The target is the archaeal large ribosomal subunit protein uL29.

Target sequence: MSLLKANEIRRMTPEERERKLKELRDELMHERGVAAMGGAPVSPGRFRSLRTEIARILTVMAEEED

Starting antibody Fv, numbered sequentially along each chain: VH: QVQLQQSGPRLVRPSQTLSLTCAISGDSISISDYFWSWIRQSPSRGLEWLGRTLAFVPNFNDYAVSVKSRITVNPDTSRNQFTLQLNSVTPEDTALYYCARTNGAGYSPDFHYWGQGTLVTVSS VL: QSALTQPASVSGSPGQSITISCTGTSSDIGRYNYVSWYQQHPDKAPKVLLYDVSKRPSGVSSRFSGSKSGNTASLTISGLQAEDQADYHCSSRASFRTIVFGGGTKLTVL

Every structure and every effect on binding described here comes from computation rather than experiment.

## Step 1: H:31 and H:33

Changing I to M at position H:31 and D to F at position H:33 is a predicted gain for binding. (H: and L: mark the antibody's heavy and light chains; target residues have no prefix.) H:M31 keeps the contact with R32, adds a backbone hydrogen bond to it, and reaches F47. H:F33 gives up the aspartate's salt bridge to R25 and its contact with L28, but lies against L21, R25 and I54. Covering more nonpolar surface plausibly outweighs the lost charge pair, although neither change is tested alone. This variant becomes the baseline.

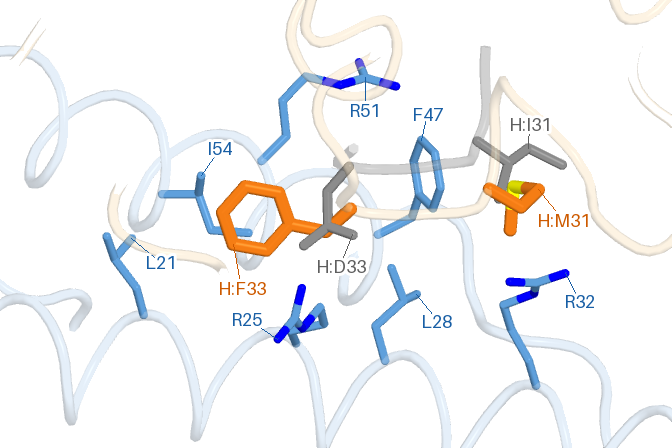
D to F at H:33 and I to M at H:31 (old side chains gray, new orange), with target residues including L21, R25, R32 and F47 in blue. Dashes in these pictures mark polar contacts in a single prediction; a bond that most other predictions lack is treated as absent in the text.

## Step 2: H:55 and H:56

With A to P at position H:55 and F to L at position H:56, predicted binding is stronger than in the baseline. Neither residue at H:55 makes steady contact with the target. The smaller H:L56 retains L28, F47 and R51 but loses L50, I54 and a backbone hydrogen bond to R51, while H:V57 gains the target's A55. These contacts do not explain the improvement; proline may help by restricting the loop's shape. Both changes are carried forward.

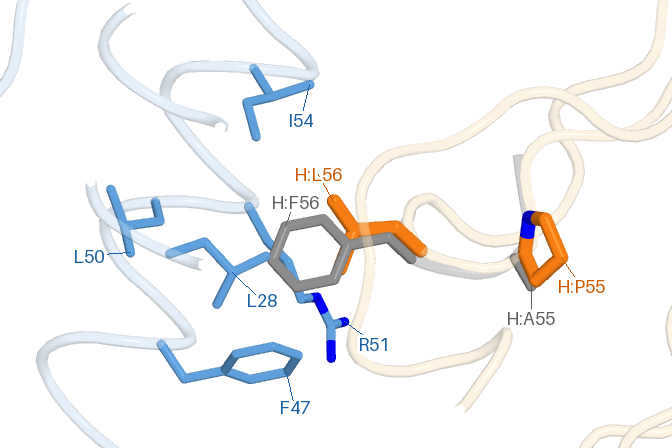
F to L at H:56 and A to P at H:55, near L28, F47 and R51.

## Step 3: H:28 and L:96

Under S to R at position H:28 and F to Y at position L:96, the interface is expected to become neither stronger nor weaker. Either residue at H:28 only grazes R32. L:Y96 keeps M61 and E65 and adds a backbone hydrogen bond to E65, but lets go of L58 and A62. The gains and losses may roughly cancel, and the baseline stands.

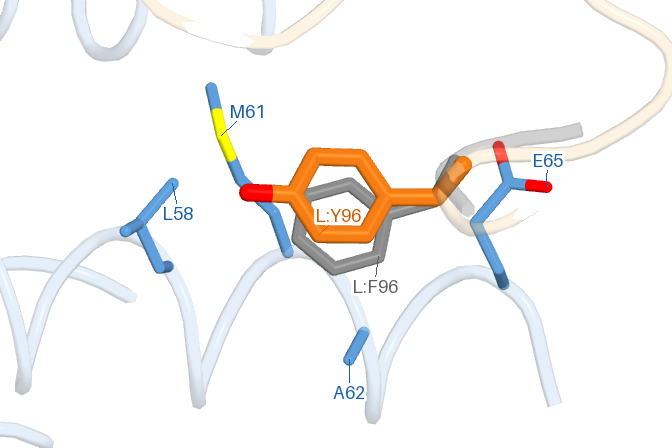
F to Y at L:96, with L58, M61, A62 and E65.

## Step 4: H:31 and H:56

If M to I at position H:31 and L to F at position H:56 are introduced, the prediction is severe impairment. H:I31 touches R32 but no longer reaches F47, whereas H:F56 regains L50 and I54. The lost contact points toward isoleucine, which is shorter than methionine and branches close to the backbone, but the paired changes leave the cause uncertain. Neither is kept.

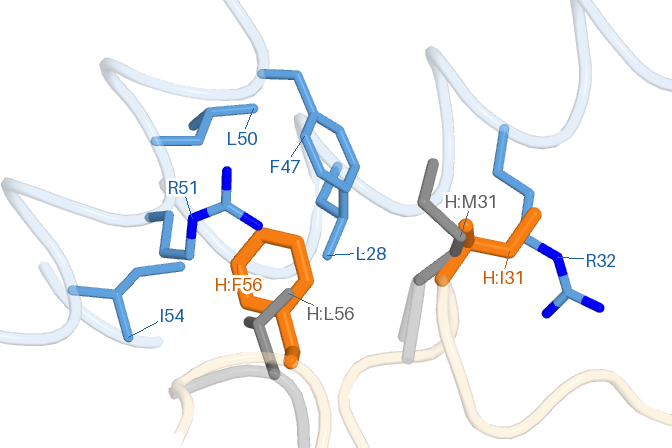
L to F at H:56 and M to I at H:31, with R32, F47, L50 and I54.

## Step 5: H:30 and H:34

Together, S to R at position H:30 and Y to S at position H:34 push predicted binding downward. Position H:30 only brushes F47 before and after. The ring of H:Y34 rests against R25, a contact that serine does not maintain. Aromatic rings make good partners for arginine's long, flat-ended side chain, so removing this one is the likelier cause. The baseline is unchanged.

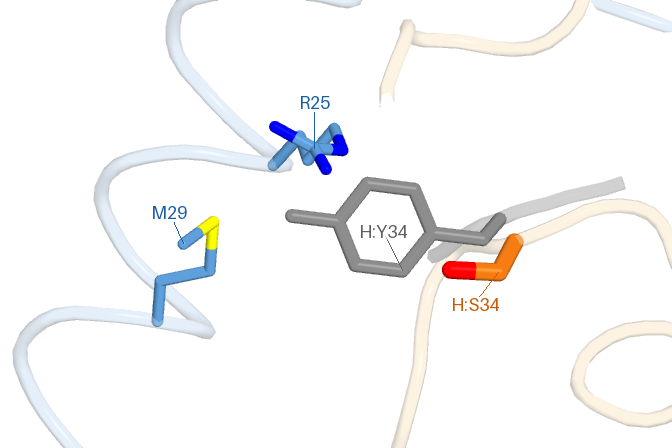
Y to S at H:34, near R25 and M29.

## Step 6: H:106 and L:31

Changing G to N at position H:106 and R to Y at position L:31 is a large predicted loss. In the baseline, H:G106 lightly touches E18 and L:R31 has no steady partner. The variant cannot be placed reliably on the target, so its contacts offer no explanation. The heavy-chain loop may need glycine's small size or flexibility, but that is conjecture. Both changes are dropped.

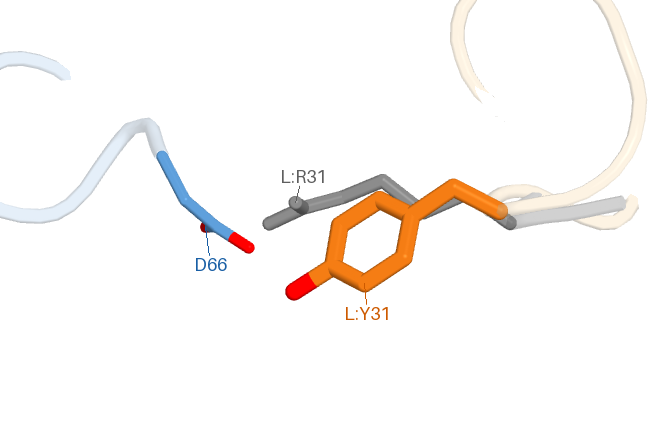
R to Y at L:31 near D66, with the variant superimposed on the baseline's pose.

## Step 7: H:31 and L:95

In the variant with M to W at position H:31 and S to N at position L:95, modelled binding is weaker than in the baseline. Tryptophan keeps R32 and F47 and adds L28 and V42, while L:N95 loses a marginal contact with E65. Other contacts shift: H:Y107 gains L58 and M61, but H:F33 trades L21 for L28, L:F96 leaves M61, and L:R93 loses its salt bridge to E18. The bulky ring may win its extra contacts by disturbing the fit elsewhere. The variant is set aside.

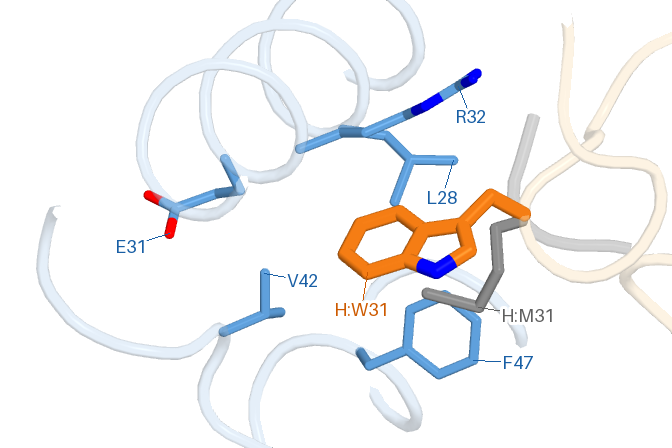
M to W at H:31, with L28, R32, V42 and F47.

## Step 8: H:56 and H:59

Under L to F at position H:56 and N to G at position H:59, the interface is predicted to become stronger. H:F56 recovers L50, I54 and the backbone hydrogen bond to R51. Nearby, H:V57 and H:F60 gain contacts, although the salt bridge from L:R93 to E18 disappears. Position H:59 has no steady contact in either form, so any effect of glycine is probably on loop shape.

Both changes enter the baseline. The same phenylalanine appears in step 4, which strengthens the suspicion that H:I31 causes the loss there.

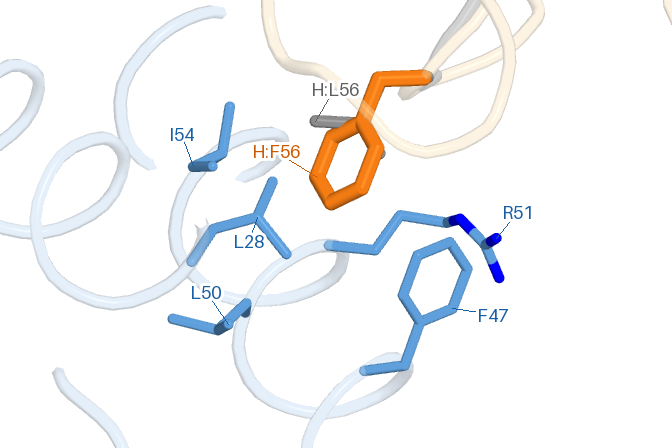
L to F at H:56, with L28, F47, L50, R51 and I54.

## Step 9: H:105 and L:93

If A to F at position H:105 and R to P at position L:93 are introduced, the computed verdict is improvement. Alanine already meets L21 and K22, and phenylalanine extends the contact to R25. Lysine and arginine have long hydrocarbon stems, which a ring can cover while leaving their charged tips exposed. Neither residue at L:93 steadily touches the target here, though proline could contribute indirectly. Elsewhere, H:Y107 settles against E65, while H:V57 and H:F60 give back their recent gains. Both changes are retained.

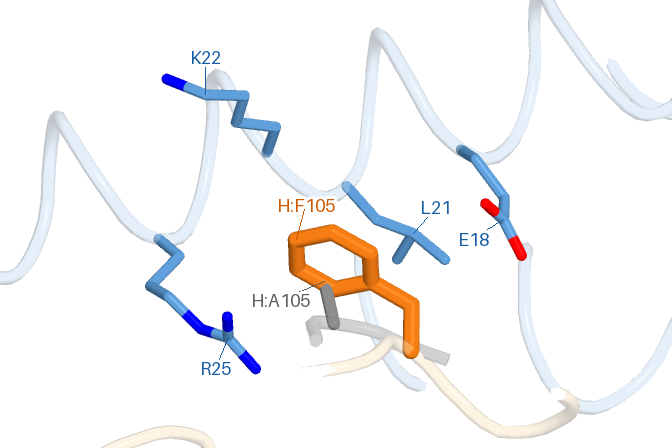
A to F at H:105, with L21, K22 and R25.

## Step 10: H:56 and H:58

Changing F to W at position H:56 and P to D at position H:58 pushes predicted binding sharply downward. Tryptophan touches the same residues as phenylalanine but lacks the backbone hydrogen bond to R51. Aspartate loses proline's slight contact with R51 and forms no salt bridge in return. The larger ring may fit poorly, or the loop may depend on proline's rigidity. The baseline stands.

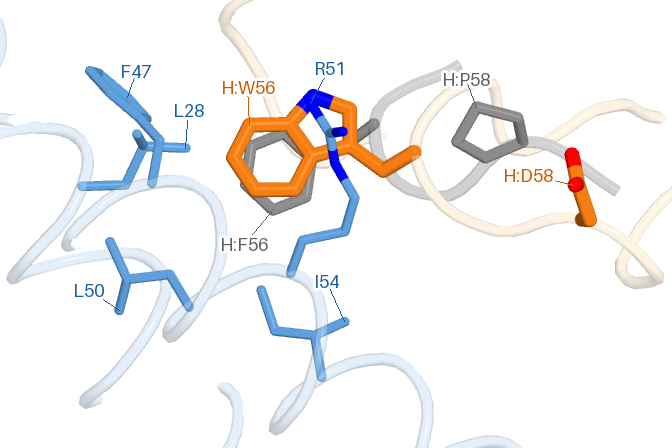
F to W at H:56 and P to D at H:58, near F47, R51 and I54.

## Step 11: H:33 and H:103

The combination of F to A at position H:33 and N to Q at position H:103 is a predicted loss for binding. Both positions keep their backbone hydrogen bonds to R25, but alanine cannot reach L21, I54 or L58. Although H:F105 picks up I54, it releases K22. The hydrophobic space vacated at H:33 is the most plausible cause. Neither change is kept.

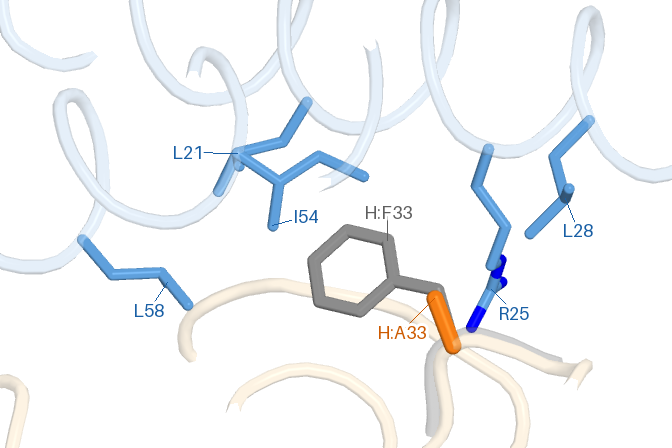
F to A at H:33, with L21, R25, I54 and L58.

## Step 12: H:105 and L:96

With F to E at position H:105 and F to I at position L:96, predicted binding is far weaker than in the baseline. H:E105 still meets L21, K22 and R25, and even forms a salt bridge with R25. L:I96 loses A62, and H:Y107 loses its hold on E65. A new salt bridge evidently guarantees nothing: it may not repay the cost of stripping water from a charge beside L21, and the smaller side chain at L:96 may also hurt. Both changes are discarded.

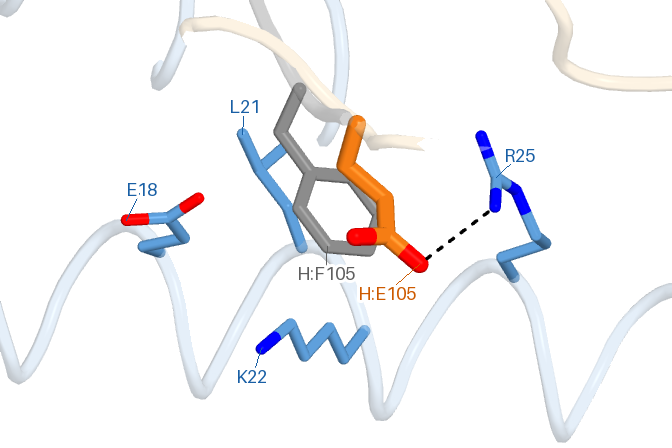
F to E at H:105, with E18, L21, K22 and R25.

## Step 13: H:33 and H:56

Under F to W at position H:33 and F to Y at position H:56, the interface is expected to become much weaker. H:W33 loses L58 despite its greater size. H:Y56 forms a hydrogen bond to the backbone of F47 but no longer nestles against F47 or L50. These sites seem to discriminate even among aromatic rings, although the effects of extra bulk and an added hydroxyl cannot be separated. The baseline keeps both phenylalanines.

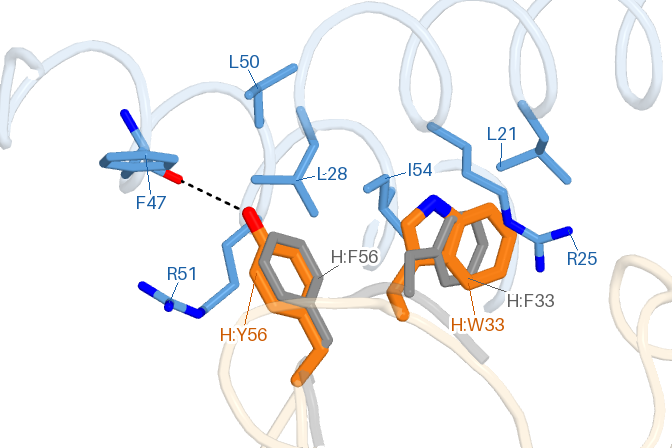
F to Y at H:56 and F to W at H:33, with R25, F47, L50 and I54.

## Step 14: H:28 and H:34

If S to A at position H:28 and Y to P at position H:34 are introduced, the prediction is severe impairment. Alanine loses only a glancing contact with R32. Proline removes the ring from R25, and its neighbours suffer too: H:F33 loses its backbone hydrogen bond to R25, and H:F35 loses L58. Proline probably distorts this stretch of backbone, which would explain a larger penalty than in step 5. The variant is dropped.

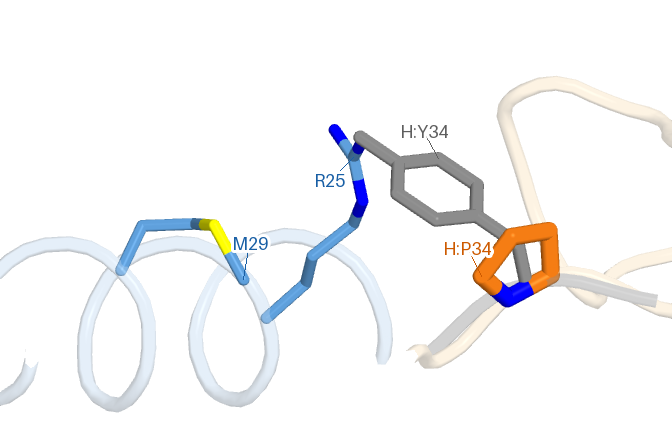
Y to P at H:34, near R25 and M29.

## Step 15: H:31 and H:60

Changing M to L at position H:31 and F to V at position H:60 leaves predicted binding about where it is. Leucine reproduces methionine's contacts with R32 and F47, including the backbone hydrogen bond. Valine gives up L58 and T59 with little apparent cost, suggesting that H:60 is secondary, unless leucine offsets the loss. The baseline is unchanged.

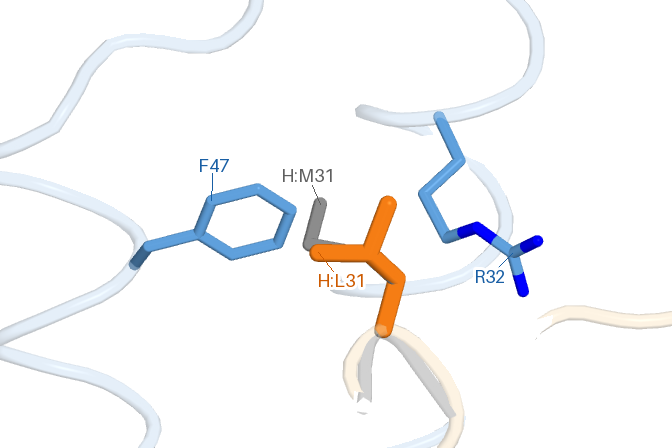
M to L at H:31, with R32 and F47.

## Step 16: H:32 and H:33

Changing S to D at position H:32 and F to V at position H:33 is a large predicted loss. Where serine only skims L28 and R32, aspartate contacts M29 and forms a salt bridge with R32. Valine, however, loses L21, L58 and the backbone hydrogen bond to R25. Backbone hydrogen bonds from H:M31 to R32 and from H:G104 to R25 also vanish. The added charge pair apparently cannot make up for the poorer fit, and neither change is kept.

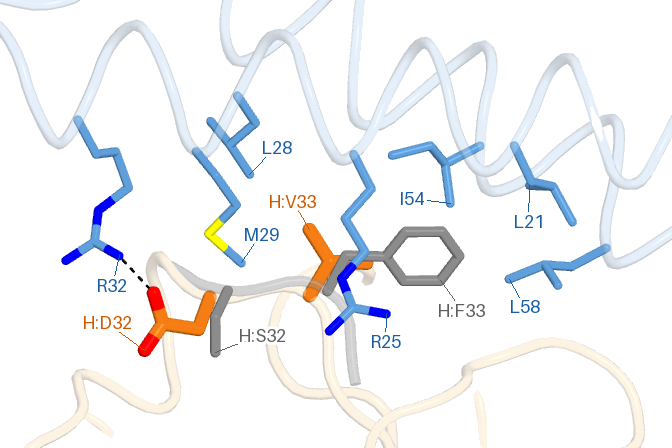
F to V at H:33 and S to D at H:32, with L21, R25, M29, R32 and L58.

## What the predictions favor

The best design is the baseline established in step 9, with far stronger predicted binding than the start and a confidently modelled interface. It differs from the start by H:M31, H:F33, H:P55, H:G59, H:F105 and L:P93.

Final sequence: VH: QVQLQQSGPRLVRPSQTLSLTCAISGDSISMSFYFWSWIRQSPSRGLEWLGRTLPFVPGFNDYAVSVKSRITVNPDTSRNQFTLQLNSVTPEDTALYYCARTNGFGYSPDFHYWGQGTLVTVSS VL: QSALTQPASVSGSPGQSITISCTGTSSDIGRYNYVSWYQQHPDKAPKVLLYDVSKRPSGVSSRFSGSKSGNTASLTISGLQAEDQADYHCSSPASFRTIVFGGGTKLTVL

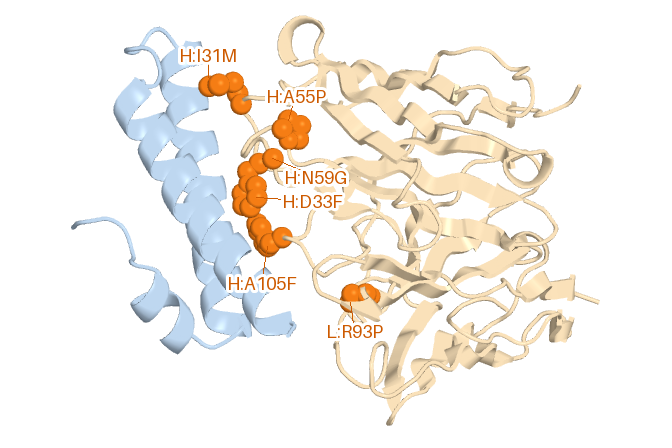
The final complex, with the target pale blue, the antibody pale orange, and side chains that differ from the start as orange spheres.

The predictions favor well-fitted hydrophobic side chains laid across the target's helices. Phenylalanine at H:33 spans L21, R25, I54 and L58, and at H:105 it covers L21, K22 and R25. Position H:56 takes phenylalanine or leucine against L28, F47 and R51, while H:31 suits methionine or leucine, which reach both R32 and F47.

Around this core, R25 receives the ring of H:Y34 and backbone hydrogen bonds from H:F33, H:N103 and H:G104. L:F96 and H:Y107 cover M61 and E65. Polar partners complete the interface: H:D27 pairs with R32, L:R31 and L:Y32 with E65, and L:Y34 with E18.

Because the changes come in pairs, individual preferences remain inferences. With that caution, the predictions disfavor small residues at H:33, isoleucine at H:31, tryptophan at H:31, H:33 or H:56, tyrosine at H:56, and removal of the ring at H:34. They also disfavor giving up a fitted aromatic side chain in exchange for a salt bridge.